Designing a nanobody against a helical face of an Hpt domain

The chemical problem at this site was how to cover a helical surface on which leucine, valine and alanine lie among glutamines and charged residues. A binder had to bury the nonpolar groups without leaving their polar neighbours stripped of water and unpaired. The target was an Hpt domain-containing protein from Marinospirillum celere, possibly just one domain of it, and the binder was a 116-residue nanobody.

Target sequence: MVLNELRELRLGFVHGLASRYQRIDRALVTKSLFDLYKEIHNLAGAAGAYQFEELGQQALQLDALLRVQLNKVDSETVDWVPITQEVQVVLTLTQQAIKGQ

Starting nanobody: EVQLVESGGGLVQAGGSLRLSCAASGSPISKYILGWYRQAPGKQRVVVASITSSSTAFYSNSVKGRFTISRDNAKNTVYLQMNSLKPEDTAVYYCWLYRSISDDYWGQGTQVTVSS

Folding the sequences together gives this model.
Amino acid sequence: MVLNELRELRLGFVHGLASRYQRIDRALVTKSLFDLYKEIHNLAGAAGAYQFEELGQQALQLDALLRVQLNKVDSETVDWVPITQEVQVVLTLTQQAIKGQ
Amino acid sequence: EVQLVESGGGLVQAGGSLRLSCAASGSPISKYILGWYRQAPGKQRVVVASITSSSTAFYSNSVKGRFTISRDNAKNTVYLQMNSLKPEDTAVYYCWLYRSISDDYWGQGTQVTVSS
């Protein structure tokens, strides 16, 4: 009974991943730091809960990096090179999760 | 549970170097991002450097080119090599590990004092 409920929640999460993929990609292309953070933060919270461990771990690392960039106290510029690299890792894992259903 | 213990702080002349170490226990660090924050008297705790599980490093602008973060997963330890130290680097330096949403771990801090 509990396992069936988790499986149904996991399927619901996977069905939403294509939309998450598109929103993350758009936020990266438009260099919208706030939108990217919101999408990654929500993904990190959800992916670990539904046994997508690698996706969850990479999303958490990216969440931490984006949080630091959002909370800068002076006019430091965002370094998009490593952010783009980490977003591409997350997008690849998201696509793998979509295809693995 | 996860514990972080910093070492290597101290008093040093401007232009000098220090190497901070942070030994983790209670969990392997291999999957997690770690970093160093610092807090000067009367100021907010701010990021200095962070390092991903794949050893990609990120630095605040104030320390780029002078500080190097590294990790040794086999020793469960993260390091901060601090070169060309300035009086404005004087602070308590904290090791940080980010495990999950709202699940941050902090060491107790190590004092670095840079005299002019």

Every verdict on binding came from a prediction, and the structures too were computed rather than measured. Numbering runs sequentially along each chain, without an antibody scheme. A script chose the swaps, all in the nanobody, and each mutant was compared with the working design, the best one up to that point.

The first mutant combined S53K and T56R in CDR2 with Y98F in CDR3. S53 had hydrogen-bonded to target Q61, T56 had grazed target P82 and E86, and Y98 had rested on target L60 and A64 while hydrogen-bonding to D63. The set was predicted to impair binding. It yielded no reliable pose, so new contacts could not be read. Removing the serine and tyrosine hydroxyls may have cost hydrogen bonds.

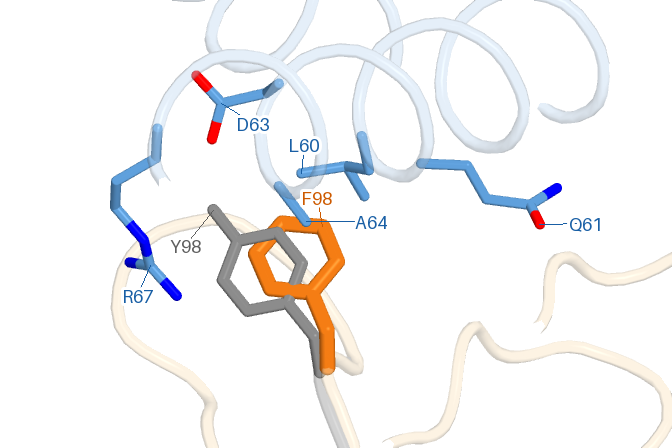
Y98F overlaid on the earlier pose near target L60, D63 and A64, with the old side chain gray, the new one orange and target residues blue. These views use one predicted model apiece and draw its polar contacts as dashes; the text goes by what most predictions agree on, which may be fewer bonds.

K31T in CDR1 came with Y98P and D104G in CDR3. K31 had brushed target Q57 and Q61, Y98 had met target L60, D63 and A64, and D104 had formed a salt bridge with target R67. The modelled interaction got weaker, and its geometry was uncertain. Proline and glycine cannot supply the old ring and charge, and might also have reshaped the loop.

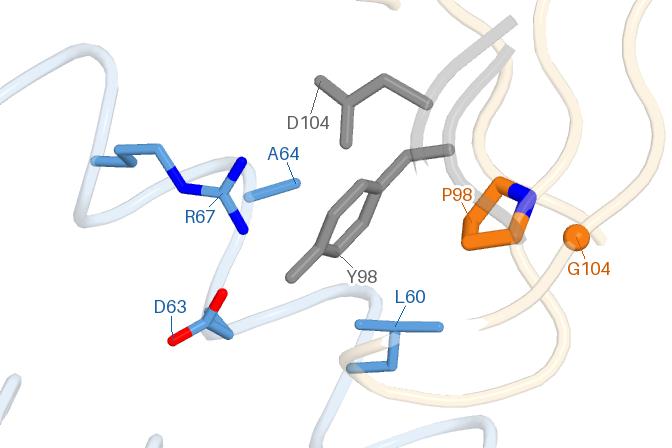
Y98P and D104G near target L60, D63, A64 and R67.

K31D, Y32E and S53D put acids around target Q57 and Q61, which K31 and Y32 had touched lightly, with S53 hydrogen-bonding to Q61. Together they were predicted to be deleterious. No trustworthy complex emerged, perhaps because clustered carboxylates are costly to bury against neutral amides.

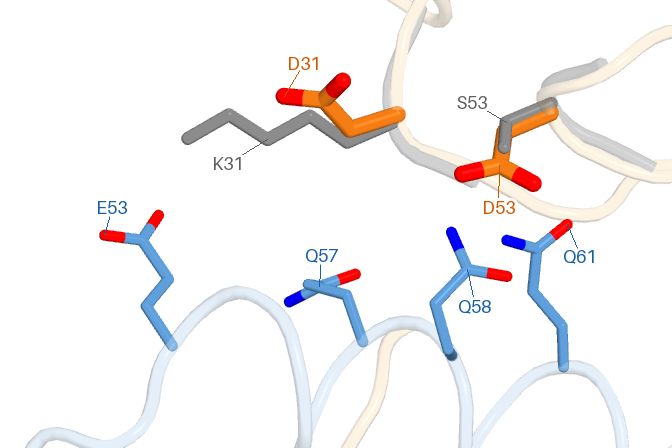
S53D and K31D overlaid on the earlier pose near target E53, Q57, Q58 and Q61.

F58M replaced a CDR2 ring that had lain against target L65 and P82. The swap was predicted to be neutral and was not kept. Methionine retained both contacts and also reached target Q69 and I83, suggesting that a flexible nonpolar chain could stand in for the ring, though touching more residues brought no gain.

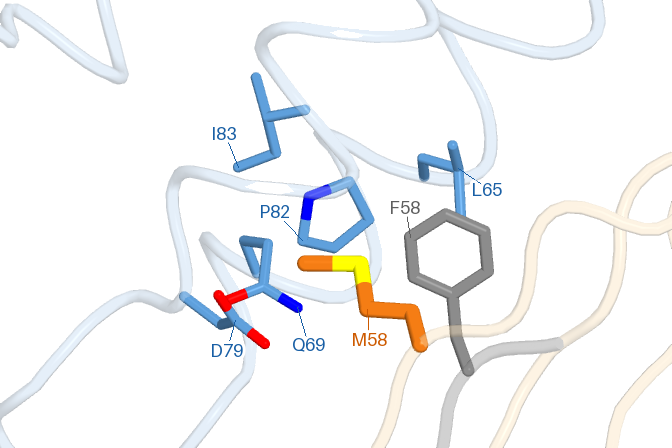
F58M among target L65, Q69, P82 and I83.

Y32K, S53N and Y98E altered a light contact with target Q57 and Q61, the hydrogen bonding to Q61, and the ring over target L60, D63 and A64, respectively. The modelled interface deteriorated, leaving the binder's position unclear. One plausible cause was the new glutamate, an acid replacing a partner of the acidic target D63.

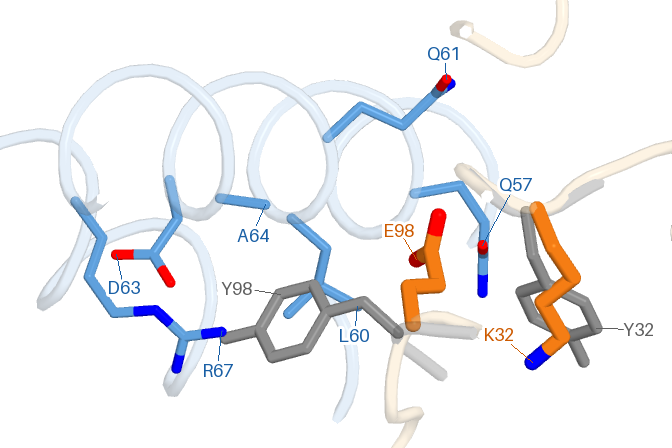
Y98E and Y32K overlaid on the earlier pose near target Q57, L60, Q61 and D63.

S53D was paired with F58Y, changing the serine bonded to target Q61 and the ring on target L65 and P82. This pair was predicted to be harmful and gave no dependable pose. Both swaps increased polarity where burial might penalize it, but their effects could not be separated.

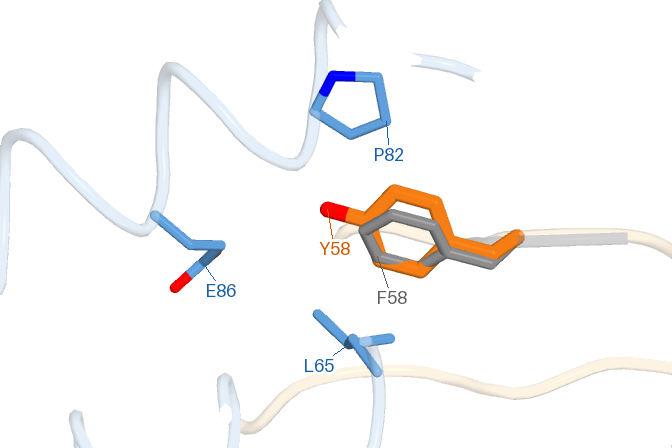
F58Y overlaid on the earlier pose near target L65, P82 and E86.

Another mutant carried K31S, Y98N and I101S. K31 had skimmed target Q57 and Q61, Y98 had covered target L60 and A64 and bonded to D63, and CDR3 residue I101 had leaned on target H41, A44 and L60. The prediction was for impaired binding, with the complex poorly defined. Small polar side chains may have left target L60 uncovered.

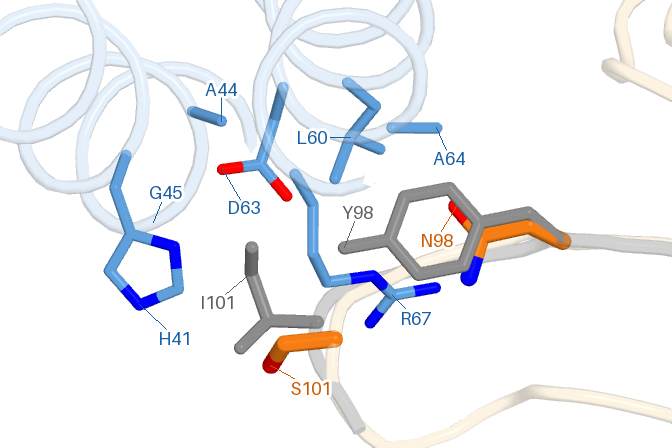
I101S and Y98N overlaid on the earlier pose near target H41, A44, L60 and D63.

I33N, S54T and R99N touched all three CDRs. I33 had nestled against target Q61, A64 and L65, whereas S54 and R99 had only grazed target E86 and L60, respectively. The modelled interaction weakened, and no placement was convincing. Asparagine at 33 was a reasonable suspect, since it offered an amide to largely nonpolar neighbours.

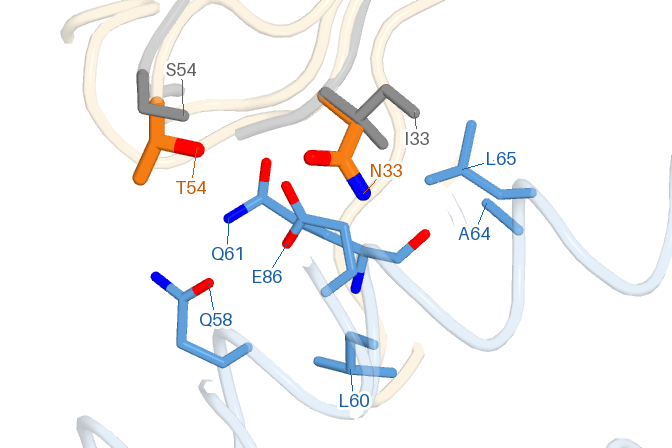
I33N and S54T overlaid on the earlier pose near target Q61, A64, L65 and E86.

S53L was tested alone, exchanging the serine hydrogen-bonded to target Q61 for a larger, nonpolar residue. It was predicted to be deleterious. Although no credible pose resulted, the single swap implied that this position needed a small size, a hydroxyl or both. It also made position 53 a suspect in the earlier mutants that changed it.

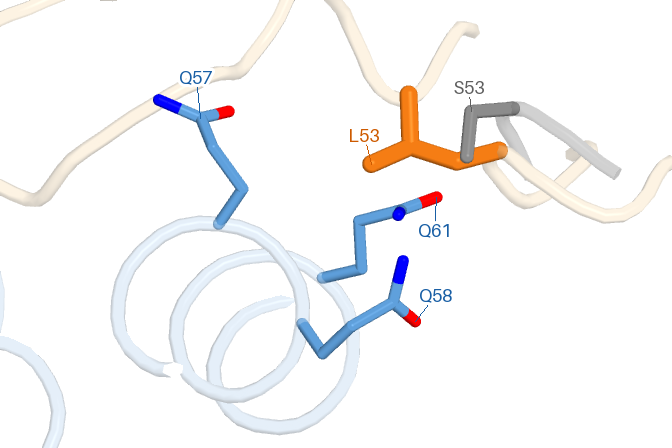
S53L overlaid on the earlier pose near target Q57, Q58 and Q61.

K31S, also alone, shortened a lysine that had made only glancing contact with target Q57 and Q61. The modelled interface got worse and could not be placed reliably. Such sparse contacts did not explain the result, but it cast suspicion on the earlier swaps at 31.

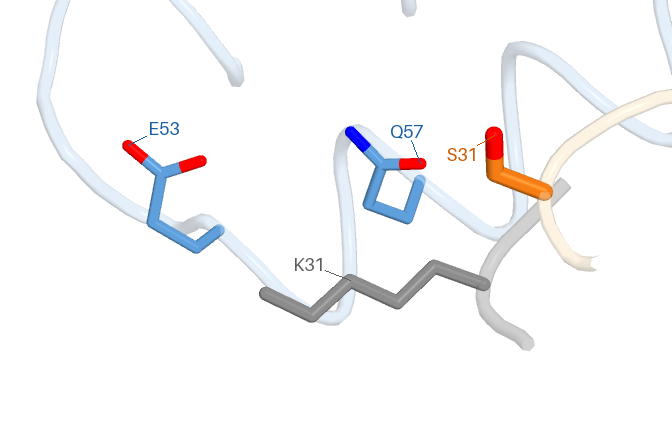
K31S near target E53 and Q57.

I33P was combined with S50R and S54N in CDR2. I33 had sat against target Q61, A64 and L65, while S50 and S54 had brushed target L65 and E86, respectively. The trio was predicted to impair binding, and the docking was indeterminate. Proline may have distorted the backbone, or arginine may have crowded target L65.

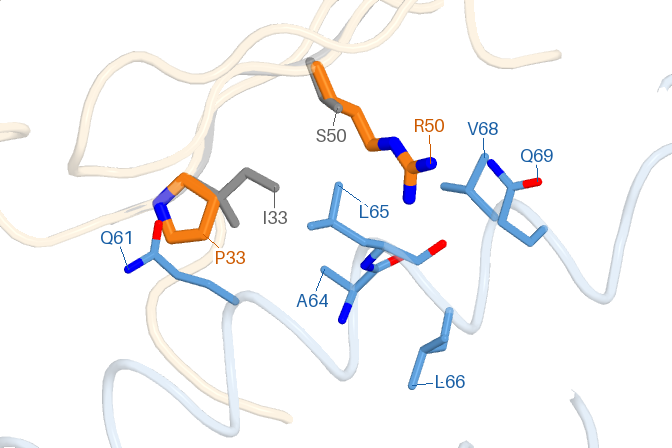
S50R and I33P overlaid on the earlier pose near target Q61, A64, L65 and V68.

I33N, W96F and Y98D changed three residues that had all touched target A64, with I33 also on target Q61 and L65, and Y98 on target L60 and D63. The combination was predicted to be harmful. No firm pose was found, possibly because the cover over target A64 had thinned and an acid had arrived beside D63.

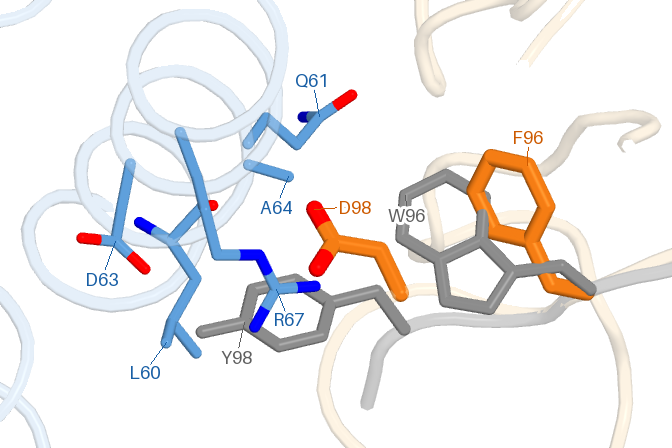
Y98D and W96F overlaid on the earlier pose near target L60, D63, A64 and R67.

F58W enlarged the ring that had rested on target L65 and P82. The modelled interaction got stronger, and this became the working design. Tryptophan lay against target V68, K72 and D79 instead. In the framework, Y37 met target N71, V46 met target K72, and V47 made a backbone-to-backbone hydrogen bond with target N71. That added contact probably outweighed the loss of the backbone hydrogen bond between S53 and target Q61.

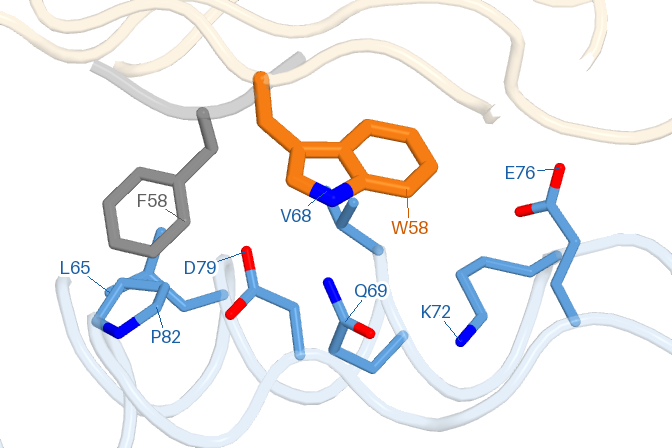
F58W among target L65, V68, K72, D79 and P82.

I33L and Y98W were made on that background. I33 had contacted target Q61, A64 and L65, and Y98 had lain along target L60, D63, A64 and R67, hydrogen-bonding to D63. The modelled interface deteriorated sharply, with no believable pose. Tryptophan may have been too bulky for the tyrosine's place, though neither swap was isolated.

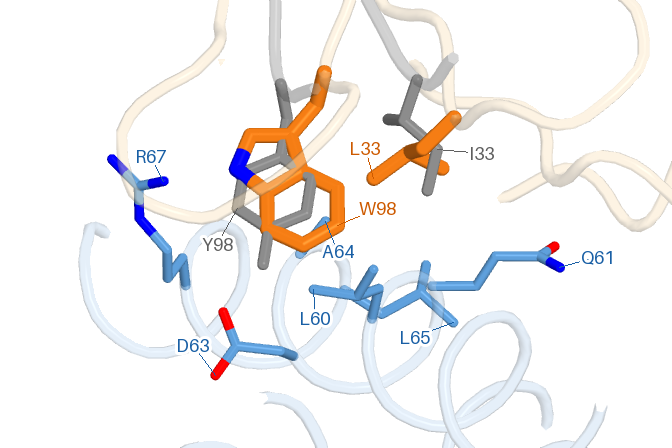
Y98W and I33L near target L60, Q61, D63, A64, L65 and R67.

I33L was also tried with A57T and the reversion W58F. I33 had been against target Q61, A64 and L65, A57 in CDR2 had lacked a steady partner, and W58 had touched target V68, K72 and D79. This mutant was predicted to improve binding and became the working design. The pose shifted: L33 lay on target Q61 and L65, T57 grazed target P82, and F58 covered target L65, P82 and I83. Y32 gained contact with target Q57 and T52 a hydrogen bond to target E86, while Y37 and V46 left target N71 and K72. The gain may have come from reseating the loops, so no one swap earned the credit. Leucine was evidently acceptable at 33 here, making Y98W the likelier cause of the preceding decline.

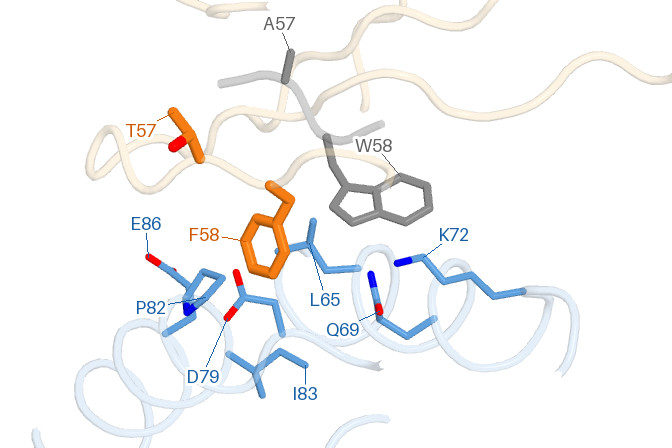
W58F and A57T near target L65, K72, P82 and I83.

S54R and I101F followed. In the shifted pose, S54 had skimmed target Q58 and E86, and I101 had rested only on target L60. The pair was predicted to be beneficial, and both were carried forward. R54 reached target V89 and F101 spread over target H41, A44, G45 and L60, while R99 lost a backbone hydrogen bond to target Q57. Either larger side chain could have helped by burying more surface, and a flat ring suits the shallow space over alanine and glycine.

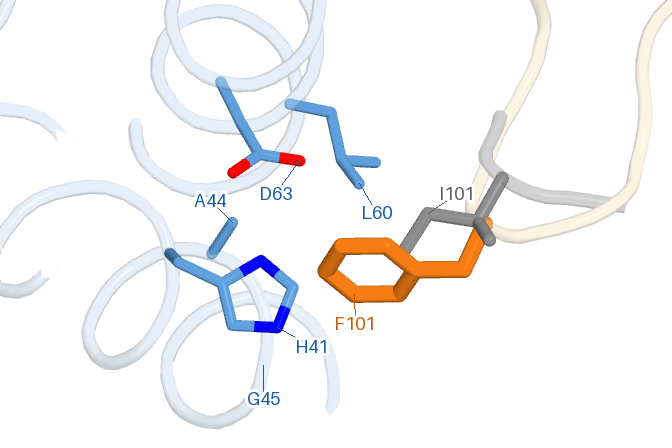
I101F near target H41, A44, G45 and L60.

F101P took that ring away from target H41, A44, G45 and L60. It was predicted to be harmless, leaving the working design unchanged. Proline touched only target L60, which Y98 no longer contacted. The lost contacts did not explain the even result, which suggested that the ring at 101 was dispensable.

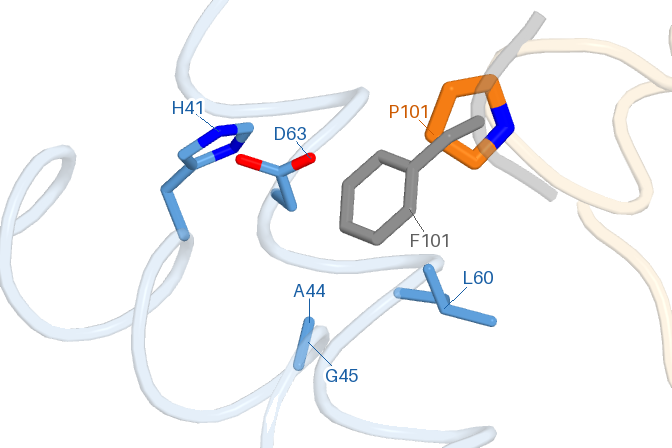
F101P near target H41, A44, G45 and L60.

L33F and S53K enlarged two residues at target Q61. L33 had also touched target L65, and S53 had hydrogen-bonded to both target Q58 and Q61. The modelled interaction became much weaker, and the binder had no well-defined position. Crowding around target Q61 and loss of the serine's bonds were plausible causes.

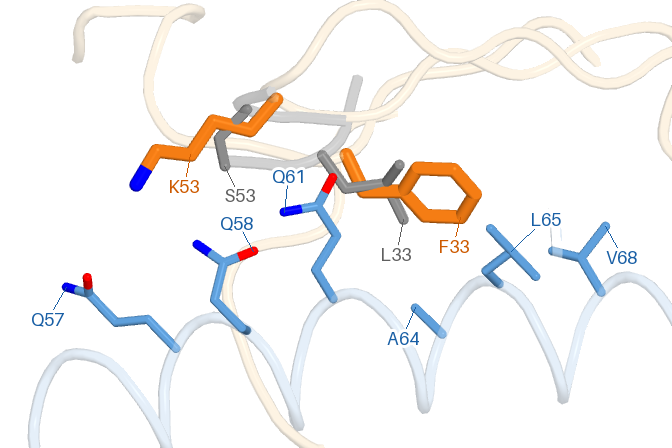
L33F and S53K near target Q58, Q61, A64 and L65.

T56L, T57I and F58L made a stretch of CDR2 aliphatic. All three old residues had touched target P82, T57 only lightly. T56 had also hydrogen-bonded to target E86, and F58 had covered target L65 and I83. The swaps were predicted to impair binding. L56 met target P82, Q85 and E86 without the hydrogen bond, I57 still grazed P82, and L58 kept only P82. The lost bond and shorter reach probably both counted.

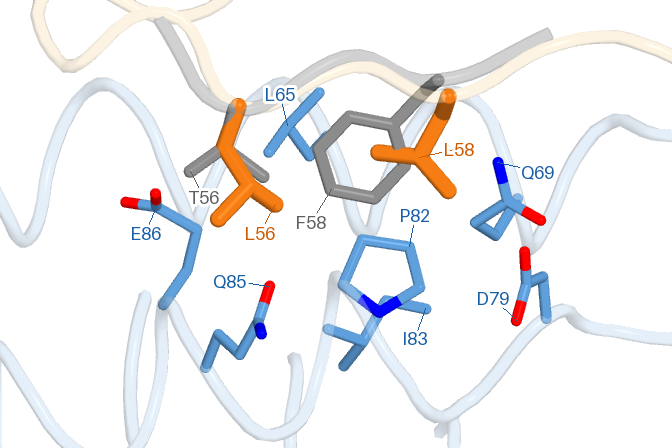
F58L and T56L near target L65, P82, I83 and E86.

The best design overall came from the S54R and I101F mutant and differed from the start by I33L, S54R, A57T and I101F. Its modelled interface was confidently placed, and it was predicted to bind far better than the starting nanobody.

Final nanobody: EVQLVESGGGLVQAGGSLRLSCAASGSPISKYLLGWYRQAPGKQRVVVASITSRSTTFYSNSVKGRFTISRDNAKNTVYLQMNSLKPEDTAVYYCWLYRSFSDDYWGQGTQVTVSS

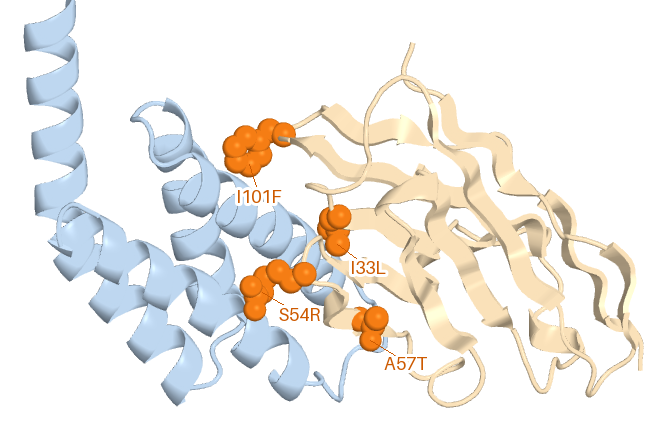
The whole final complex, with the target pale blue, the binder pale orange and side chains that differ from the start as orange spheres.

The predictions favored nonpolar cover for target L60, A64 and L65, together with hydrogen bonds to the polar residues nearby. On the binder, that meant an aliphatic residue at 33 against target L65 and tyrosine at 98 over target L60 and A64, although neither position was varied alone. Position 58 suited a large, mostly nonpolar side chain: phenylalanine spanned target L65, P82 and I83 in the final pose, while on the starting background methionine matched it and tryptophan did better with other partners. Serine was favored at 53 for target Q58 and Q61, threonine at 56 for target E86, and lysine at 31 for reasons that stayed unclear. Position 101 accepted either phenylalanine or proline on target L60, and arginine at 54 reached target V89. In the framework, V47 rested on target V68 and K64 formed a salt bridge with target D79.

The predictions argued most directly against leucine at 53 and serine at 31. Less certainly, because those swaps came in groups, they disfavored other enlargements at 53, replacing Y98, putting asparagine, proline or phenylalanine at 33, and giving up the hydroxyl at 56.